# Reshaping an antibody Fv against pneumococcal holo-[acyl-carrier-protein] synthase

The target is holo-[acyl-carrier-protein] synthase from Streptococcus pneumoniae serotype 4.

Target sequence: MIVGHGIDIEELASIESAVTRHEGFAKRVLTAQEMERFTSLKGRRQIEYLAGRWSAKEAFSKAMGTGISKLGFQDLEVLNNERGAPYFSQAPFSGKIWLSISHTDQFVTASVILEENHES

Starting Fv, with heavy (HC) and light (LC) chains each numbered sequentially: VH: EVQLVQSGAEVKKPGSSVKVSCKASGYTFTIYEISWVRQAPGQGLEWMGEIDPEIGKAYYAQKFQGRVTITADESTSTAYMELSSLRSEDTAVYYCARQGGGDSGFAYWGQGTLVTVSS VL: NFMLTQPHSVSESPGKTVTISCTRSSGSIERNGVQWYQQRPGSAPTTVIYRNTERPSGVPDRFSGSIDSSSNSASLTISGLKTEDEADYYCQSIEFDSGDVVFGGGTKLTVL

The predicted pose of the binder on its target:
């Protein structure tokens, strides 16, 4: 049963500006493992990665609604599986989390669906 | 220790193809992109392209688009570069190189593979 | 894409200082960053400067990098020249949008 849905959209230019103006911005958003990947990328691809992780974590927070009084970005981790698709490797939700991330030249968006055990 | 170990030297005829391997060790293979850079005798360094093993996507310099194919095999932690329709001008040392952490450019290089295209 | 222009060769005596320039034809060299590589004959390149000014562990502090935003150029400066510094030096930068990597043409440093 679907129990939550969240979406987020971000401008790549806004994320780039945040990174260049605030040295700690990426470290606040990304886990250590995500940060290693971020620093291995360059140019637009680096900014797209950070924007995608930010957008995914924002979408997750929206899907949880008011049930979370304080959600730290470090409590959420988004990695890629063997097929290269993004997924939450860490999140404060015990059911199934469906994640999709898409990009244009200017925007990134993420969609999160939360699913719990089937009810009879 | 991070290491990139390339396959051995090759002698090829014009019109054929060559496939060079680059076996990576000492790190999580999928995190870092691997680039291919060549150097003709007495010439400078020339970037050919790269692969992002995390998502399986390759990127190519325009000069080589259509002749080069870059792939990666995560199960063996090995990247490959295949150059087709070889000409004498393709005689060069071919390097694989990995990005360093912290935006540090190419921190790790393979030992190089000499490809000779004989007339 | 853009070009990185380096002098073809430079020479200087041991103990002296040499500067190797690298000029970027378009796009900000400061924003896109510059790496410097040293290559001795028969060897793979090694990094001597990354992120414009940073030295990897093990690189002597007589190697330094700098940026001049007004001329859109970078410089590698080697002080206290030693005969072992005789090598080819390459600058490298990226195209932000594509991620394409571009090397300068290389500079042969001769220590006389």
């Amino acid at each position: 049963m679907i129990v939550g849905h969240g979406i987020d959209i971000e401008e790549l230019a806004s994320i780039e500006s945040a990174v260049t103006r605030h040295e700690g911005f990426a470290k606040r958003v990304l886990t250590a493992q995500e940060m290693e990947r971020f620093t291995s990328l360059k140019g637009r691809r680096q900014i797209e990665y950070l924007a995608g992780r930010w957008s995914a974590k924002e979408a997750f927070s929206k899907a949880m609604g008011t049930g979370i009084s304080k959600l730290g970005f470090q409590d959420l981790e988004v990695l890629n599986n063997e097929r290269g698709a993004p997924y939450f490797s860490q999140a404060p939700f015990s059911g199934k989390i469906w994640l999709s991330i898409s990009h244009t030249d200017q925007f990134v968006t993420a969609s999160v669906i939360l699913e719990e055990n089937h009810e009879s | 220790e991070v290491q990139l170990v390339q396959s051995g030297a090759e002698v090829k005829k014009p019109g054929s193809s060559v496939k060079v391997s680059c076996k990576a060790s000492g790190y999580t293979f999928t995190i870092y992109e691997i680039s291919w850079v060549r150097q003709a005798p007495g010439q400078g360094l020339e970037w050919m392209g790269e692969i992002d093993p995390e998502i399986g996507k390759a990127y190519y310099a325009q000069k080589f688009q259509g002749r080069v194919t870059i792939t990666a095999d995560e199960s063996t932690s090995t990247a490959y570069m295949e150059l087709s329709s070889l000409r004498s001008e393709d005689t060069a040392v071919y390097y694989c190189a990995r990005q360093g952490g912290g935006d540090s450019g190419f921190a790790y290089w393979g030992q190089g593979t000499l490809v000779t295209v004989s007339s | 894409n853009f070009m990185l222009t380096q002098p073809h060769s430079v020479s200087e005596s041991p103990g002296k200082t040499v500067t190797i320039s690298c000029t970027r034809s378009s796009g900000s060299i400061e924003r896109n960053g510059v790496q410097w590589y040293q290559q001795r004959p028969g060897s793979a390149p090694t990094t001597v400067i990354y992120r414009n000014t940073e030295r990897p562990s093990g690189v002597p502090d007589r190697f330094s990098g700098s940026i001049d935003s007004s001329s859109n150029s970078a410089s590698l400066t080697i002080s206290g020249l030693k005969t072992e510094d005789e090598a080819d030096y390459y600058c490298q930068s990226i195209e932000f949008d594509s991620g394409d990597v571009v090397f300068g043409g290389g500079t042969k440093l001769t220590v006389l």

Every structure and effect below is a computational prediction, and none has been checked by experiment.

## Around target residues 37 to 45

The first variant is HC G56R + LC E95D + LC G99N. Of the original residues, only LC G99 has a steady contact, a backbone hydrogen bond to target K42. The predicted effect is positive, and this becomes the running best. LC N99 bonds to the backbone of target K42 and R44 and lies against K42, G43 and R45, while HC R56 reaches the backbone of target E82. LC D95 has no lasting partner. The added hydrogen bonds plausibly explain the gain, though no single change is isolated.

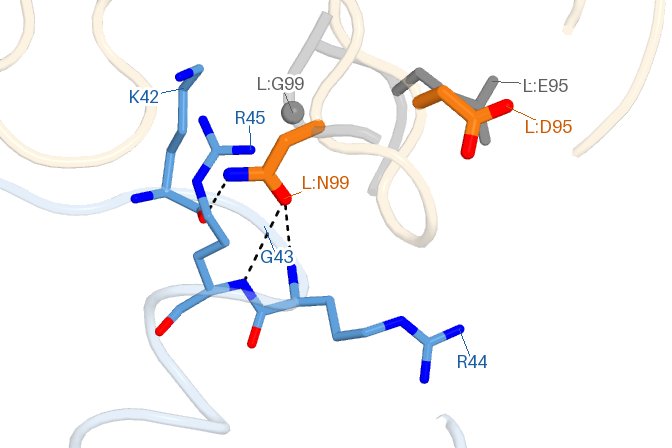
LC G99N and LC E95D with target K42 through R45, showing old side chains in gray, new ones in orange and target residues in blue. In every panel, a dashed line is a polar contact in that particular model; some don't hold up in repeat predictions, and the text doesn't count them.

HC Q99N + HC G101I alters a glutamine resting on target K42 and a glycine grazing target T39 and S40. Predicted binding is weaker. HC I101 meets target T39, but the shorter HC N99 hardly reaches target K42, which may cost more than the isoleucine adds.

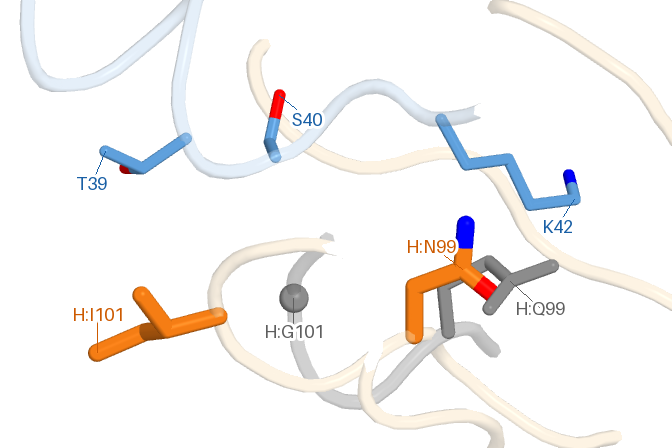
HC G101I and HC Q99N with target T39, S40 and K42.

In HC E54Q + HC G101Y + LC N32D, the glutamate starts against target R37 and N80, the glycine skims T39 and S40, and the asparagine has no steady contact. The combination is predicted to be tolerated, without gain, and is not kept. HC Q54 retains its packing and hydrogen-bonds to target R37, so a neutral amide seems sufficient there. HC Y101 settles on target T39, LC D32 remains unengaged, and LC D97 loses a backbone bond to target R44.

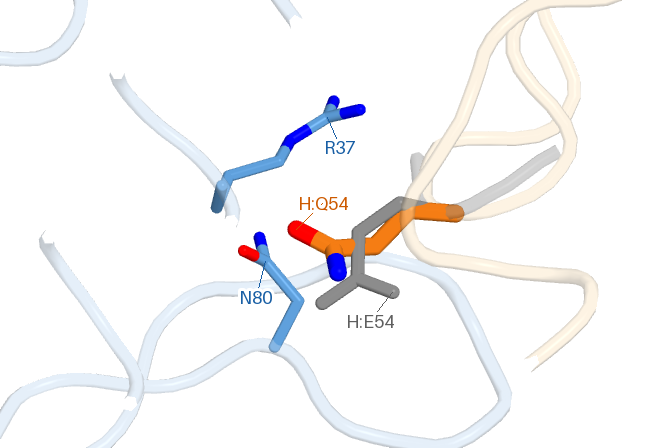
HC E54Q with target R37 and N80.

Next comes HC I31Y + HC G102N. The isoleucine leans on target E36 and bonds through its backbone to target R37 and S40, while the glycine pairs with the backbone of target T39. Predicted binding is about the same, so the running best stands. HC N102 adds bonds to target L41 and Q46, perhaps offset by losses elsewhere: HC Y31 lacks the bond to target R37, and LC D97 loosens its hold on target R44.

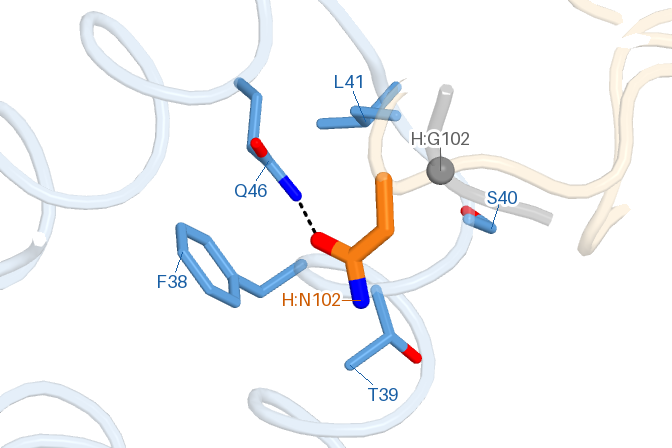
HC G102N with target F38 through L41 and Q46.

HC I31R + HC G102T + LC I94Y changes the same partners of target E36 and T39, plus an isoleucine lying against target K42. It is predicted to be severely damaging. No reliable binding arrangement emerges, so contacts cannot identify the cause.

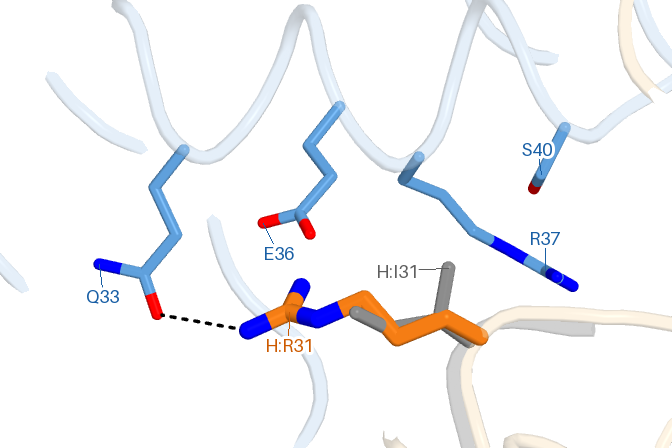
HC I31R with target Q33, E36, R37 and S40.

HC E33W + LC I94Y replaces a glutamate salt-bridged to target K42 and R45, along with that same isoleucine beside K42. The predicted effect is strongly negative, and the Fv cannot be placed with confidence. Losing an acid and crowding the lysine with two aromatic rings is a reasonable explanation. LC I94Y is common to this variant and the previous one, which makes it suspect without proving it responsible.

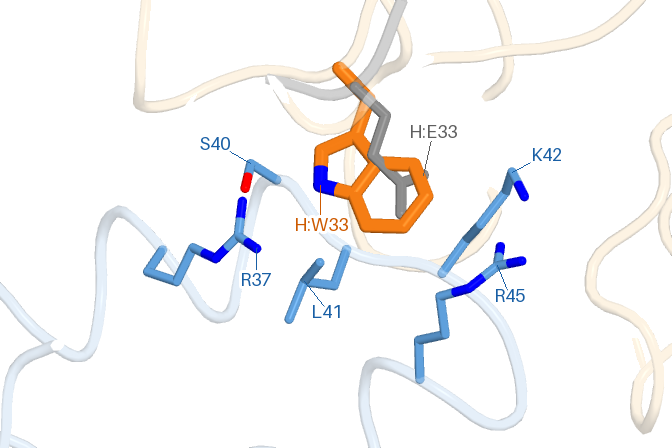
HC E33W with target R37, S40, L41, K42 and R45.

With HC R56G + HC G101L + LC N99D, the residues replaced are the arginine bonded to target E82, the glycine near T39 and S40, and the asparagine fitted along target K42 to R45. Predicted binding is far weaker, with no dependable model of the complex. Unlike asparagine, aspartate cannot donate a side-chain hydrogen bond, which could matter against backbone carbonyls, but the other changes may contribute.

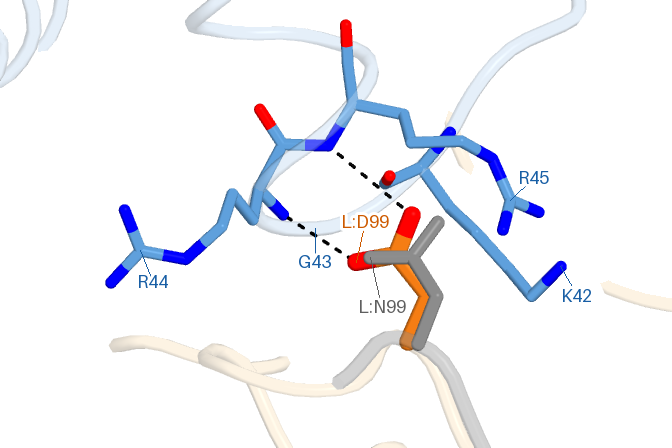
LC N99D with target K42, G43, R44 and R45.

## The heavy-chain loops and the edges of the site

HC E54Q + HC G101Y + HC D103N revisits the glutamate on target R37 and N80 and the glycine near T39, and also changes an aspartate that brushes target K42. It is predicted to stabilize the complex, and all three changes carry forward. HC Q54 hydrogen-bonds to target R37, HC Y101 rests on target E36, and HC N103 takes over the backbone pairing with target T39 from HC G102. The earlier neutral variant had LC N32D in place of HC D103N, so removing this charge may help here, although the comparison involves two differences.

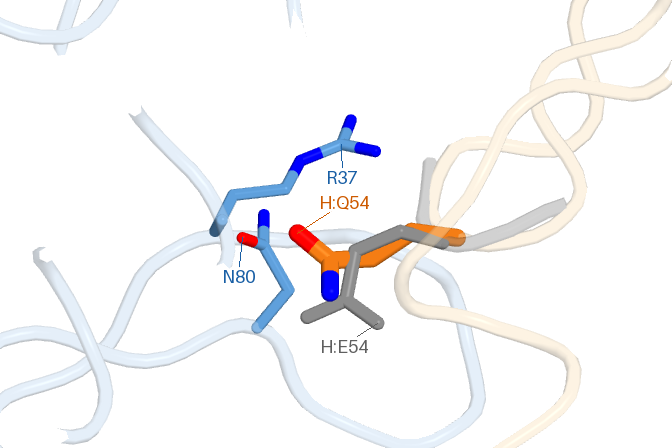
HC E54Q beside target R37 and N80.

HC I31D + HC I55Y + HC G100Y swaps the isoleucine on target E36, another lightly touching target N80 and G84, and a glycine just reaching T39. This is expected to hurt badly. The binding geometry is too uncertain to read, leaving repulsion from target E36 and crowding by the tyrosines as guesses.

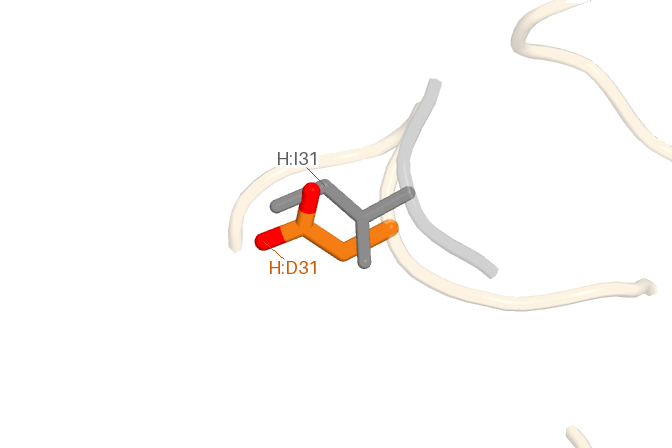
HC I31D, with the old binder overlaid on the new pose and no target residue near enough to draw.

Neither residue replaced in HC F106L + LC E30G contacts the target steadily. The predicted effect is neutral, and the pair is set aside. The new residues also stay clear, while their neighbors trade contacts: HC I55 and HC R56 gain packing on target G84 and E82, HC Y101 leaves target E36, and the bond to target T39 returns to HC G102. These shifts may simply cancel.

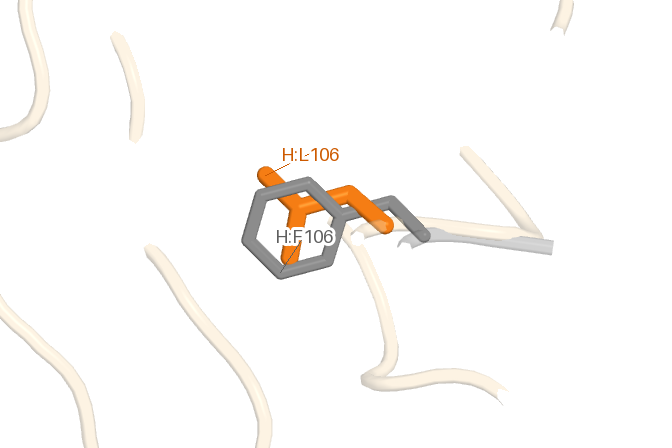
HC F106L, with no target residue within drawing distance.

LC N32D + LC S98T involves an asparagine without a regular partner and a serine at the fringe of target R45. The pair is predicted to destabilize the complex. Contacts at those positions stay as they were, but LC F96 loses its packing on target E16 and I47, and HC Y101 comes off target E36. Any harm therefore looks indirect.

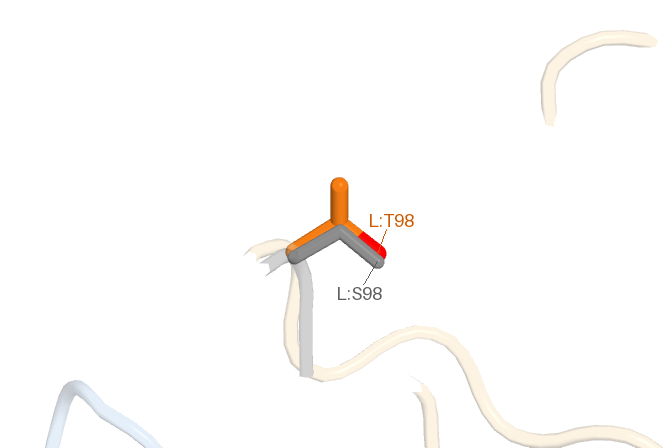
LC S98T, with no target residue close enough to show.

HC I31D + HC Y101T replaces two side chains that both lie against target E36. Predicted binding weakens. HC D31 keeps the backbone bonds to target R37 and S40 but puts a negative charge beside E36, and HC T101 only grazes target T39. Repulsion and lost packing are both likely contributors.

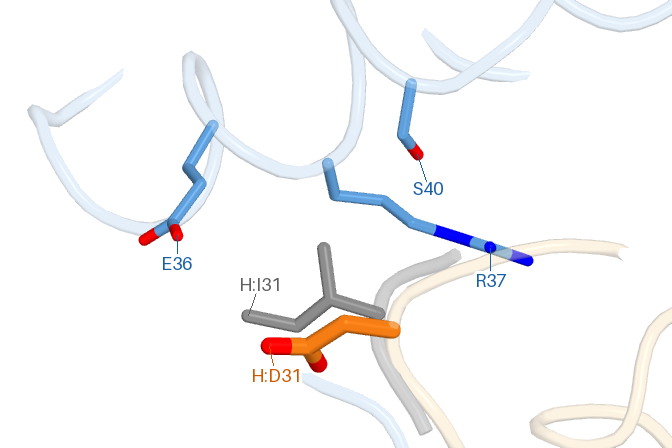
HC I31D with target E36, R37 and S40.

In HC Q54E + HC Y101L + HC N103D, the outgoing glutamine contacts target R37 and N80, the tyrosine E36, and the asparagine the backbone of T39. The predicted effect is sharply negative. The Fv is modelled in a different pose, with HC E54 paired to target K27 and R28, HC L101 among target F25, R28, W54 and F73, and HC D103 at target R21 and H22. These contacts belong to another patch and do not explain why the original pose is lost.

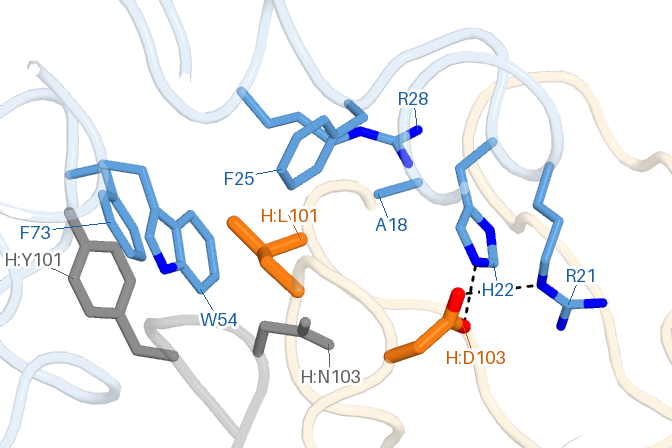
HC Y101L and HC N103D with target R21, H22, F25, R28, W54 and F73, the old binder overlaid on the new pose.

HC F106L + LC N32D combines two changes already seen in other company, both at positions lacking steady target contact. Together they are predicted to be advantageous, and they join the running best. Neither new residue engages the target. LC N99 gains a bond to the backbone of target R45, HC G102 replaces HC N103 as the backbone partner of target T39, and HC Y101 shifts from target E36 to T39. A subtle adjustment of the loops is possible, but the contacts do not show why this particular pairing helps.

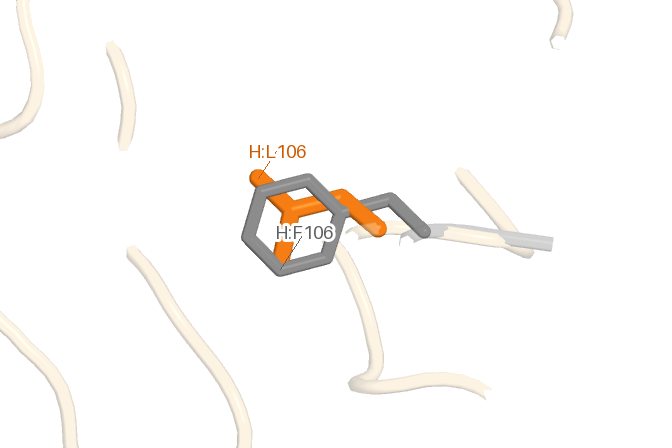
HC F106L, with no target residue near enough to appear.

## The binder's contacts with target R37, K42, R44 and R45

HC Y59E + LC D97W + LC N99D changes a tyrosine resting on target R45, an aspartate salt-bridged to R44, and the asparagine bonded to the backbone of target K42, R44 and R45. Predicted binding is much weaker, and no trustworthy placement results. Both variants containing LC N99D fare very poorly, suggesting that this basic stretch needs specific hydrogen bonds more than extra negative charge, though neither isolates that change.

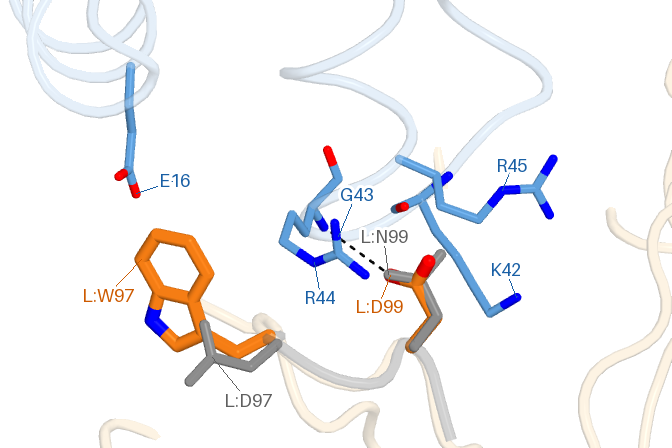
LC N99D and LC D97W with target E16 and K42 through R45.

HC Q99N + HC Y101I + HC L106F alters a glutamine now only skimming target S40 and K42, the tyrosine on target T39, and a leucine with no lasting contact. The set is expected to hurt. HC I101 still meets target T39, and contacts at the other two positions are unchanged. However, LC D97 loses its salt bridge to target R44 and LC N99 its bond to target R45, so the cost may be passed on to the light chain.

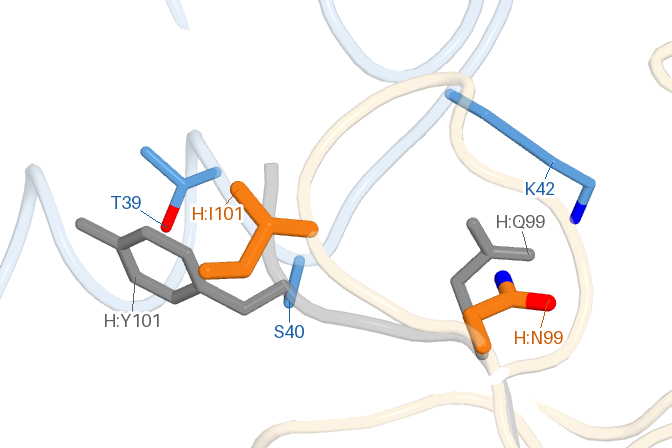
HC Q99N and HC Y101I with target T39, S40 and K42.

Before HC E50D + HC D52Q + HC N103D, the glutamate bridges target K42 and R45, the aspartate bridges R37, and the asparagine brushes T39 and K42. The variant is predicted to be tolerated, leaving the running best in place. HC D50 keeps only the bridge to target R45, HC Q52 hydrogen-bonds to target R37, and HC D103 stays marginal. A new bond from HC Q99 to target K42 and extra packing by HC E33 may compensate.

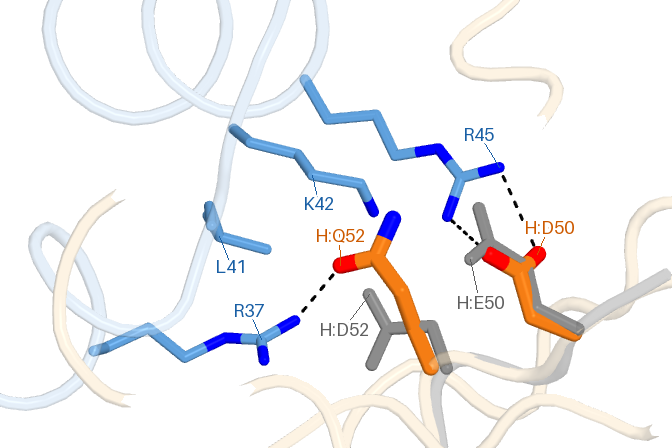
HC E50D and HC D52Q with target R37, L41, K42 and R45.

HC I31H + LC D97Q replaces the isoleucine on target E36 and the aspartate that holds target R44 through charge, packing and a backbone bond. Here the predicted effect is negative. HC H31 retains only its backbone bond to target S40, and LC Q97 scarcely reaches target R44. The missing salt bridge is a plausible cause, alongside the thinner heavy-chain contact.

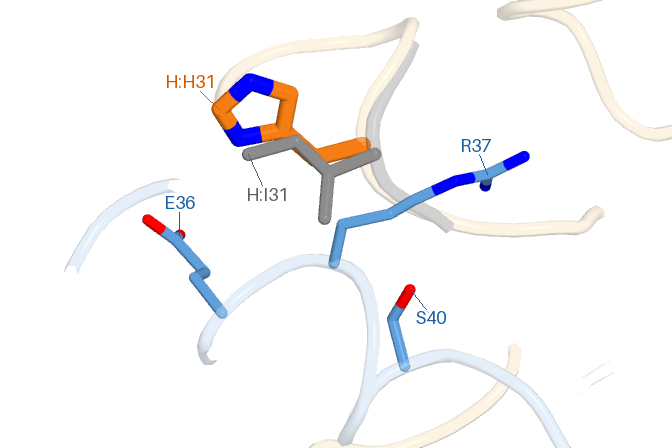
HC I31H with target E36, R37 and S40.

HC E50D + HC G102L + LC F96N changes the glutamate bridging target K42 and R45, the glycine paired with T39, and a phenylalanine nestled among target E16, G43, R44 and I47. It is predicted to be damaging. HC D50 keeps both bridges and HC L102 keeps the backbone bond. LC N96 preserves a backbone pairing with target R44 and bonds to E16, but the ring's packing is gone, as is the bridge from LC R31 to target E16. Losing the aromatic surface seems the likeliest reason.

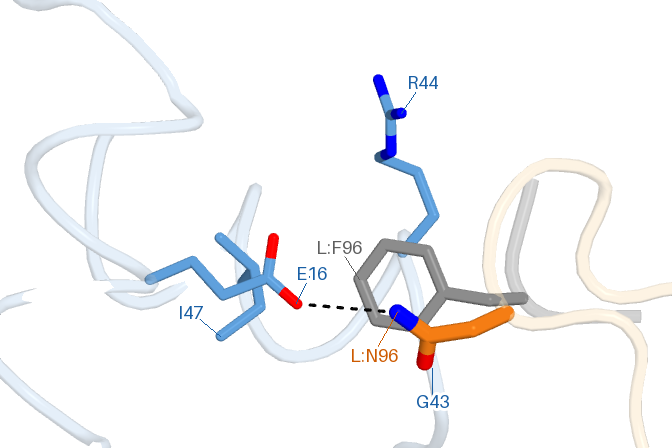
LC F96N with target E16, G43, R44 and I47.

## The interface as a whole

The best design overall carries HC E54Q + HC G56R + HC G101Y + HC D103N + HC F106L + LC N32D + LC E95D + LC G99N. Its predicted binding is far stronger than that of the starting Fv, with moderate confidence in the modelled interface.

Final sequence: VH: EVQLVQSGAEVKKPGSSVKVSCKASGYTFTIYEISWVRQAPGQGLEWMGEIDPQIRKAYYAQKFQGRVTITADESTSTAYMELSSLRSEDTAVYYCARQGYGNSGLAYWGQGTLVTVSS VL: NFMLTQPHSVSESPGKTVTISCTRSSGSIERDGVQWYQQRPGSAPTTVIYRNTERPSGVPDRFSGSIDSSSNSASLTISGLKTEDEADYYCQSIDFDSNDVVFGGGTKLTVL

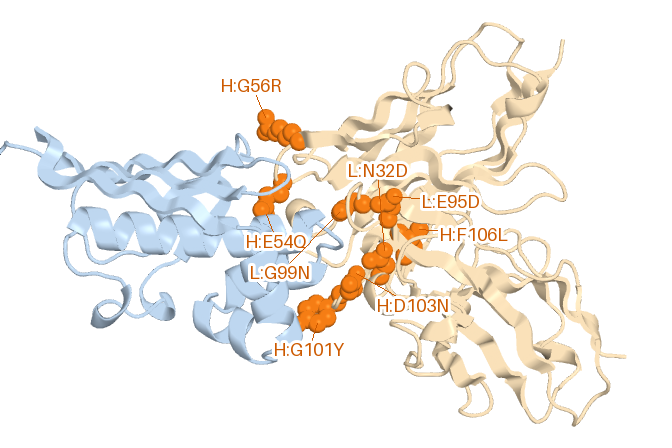
The whole final complex, with the target in pale blue, the binder in pale orange and side chains that differ from the start as orange spheres.

The predictions favor well-placed acids facing the target's basic side chains: HC E33 and HC E50 at target K42 and R45, and LC D97 at target R44. Around them, they favor packing from HC Y59 and LC I94, an aromatic ring at LC 96, and a neutral amide at LC 99 that can bond to the target backbone. Target R37 appears less demanding, accepting glutamine at HC 52 or HC 54 in the combinations tried, while arginine at HC 56 reaches out to target E82.

Near target E36 and T39, the preferred arrangement has uncharged packing side chains at HC 31 and HC 101, plus a backbone bond from HC 102 or HC 103. Positions outside direct contact also count, as HC L106 and LC D32 are expected to help in combination.

The predictions argue against charge at HC 31, aspartate at LC 99, bulky aromatics at HC 33 or LC 94, and giving up the LC F96 ring or the LC D97 acid. Since every variant combines changes, each of these single-position preferences remains an inference.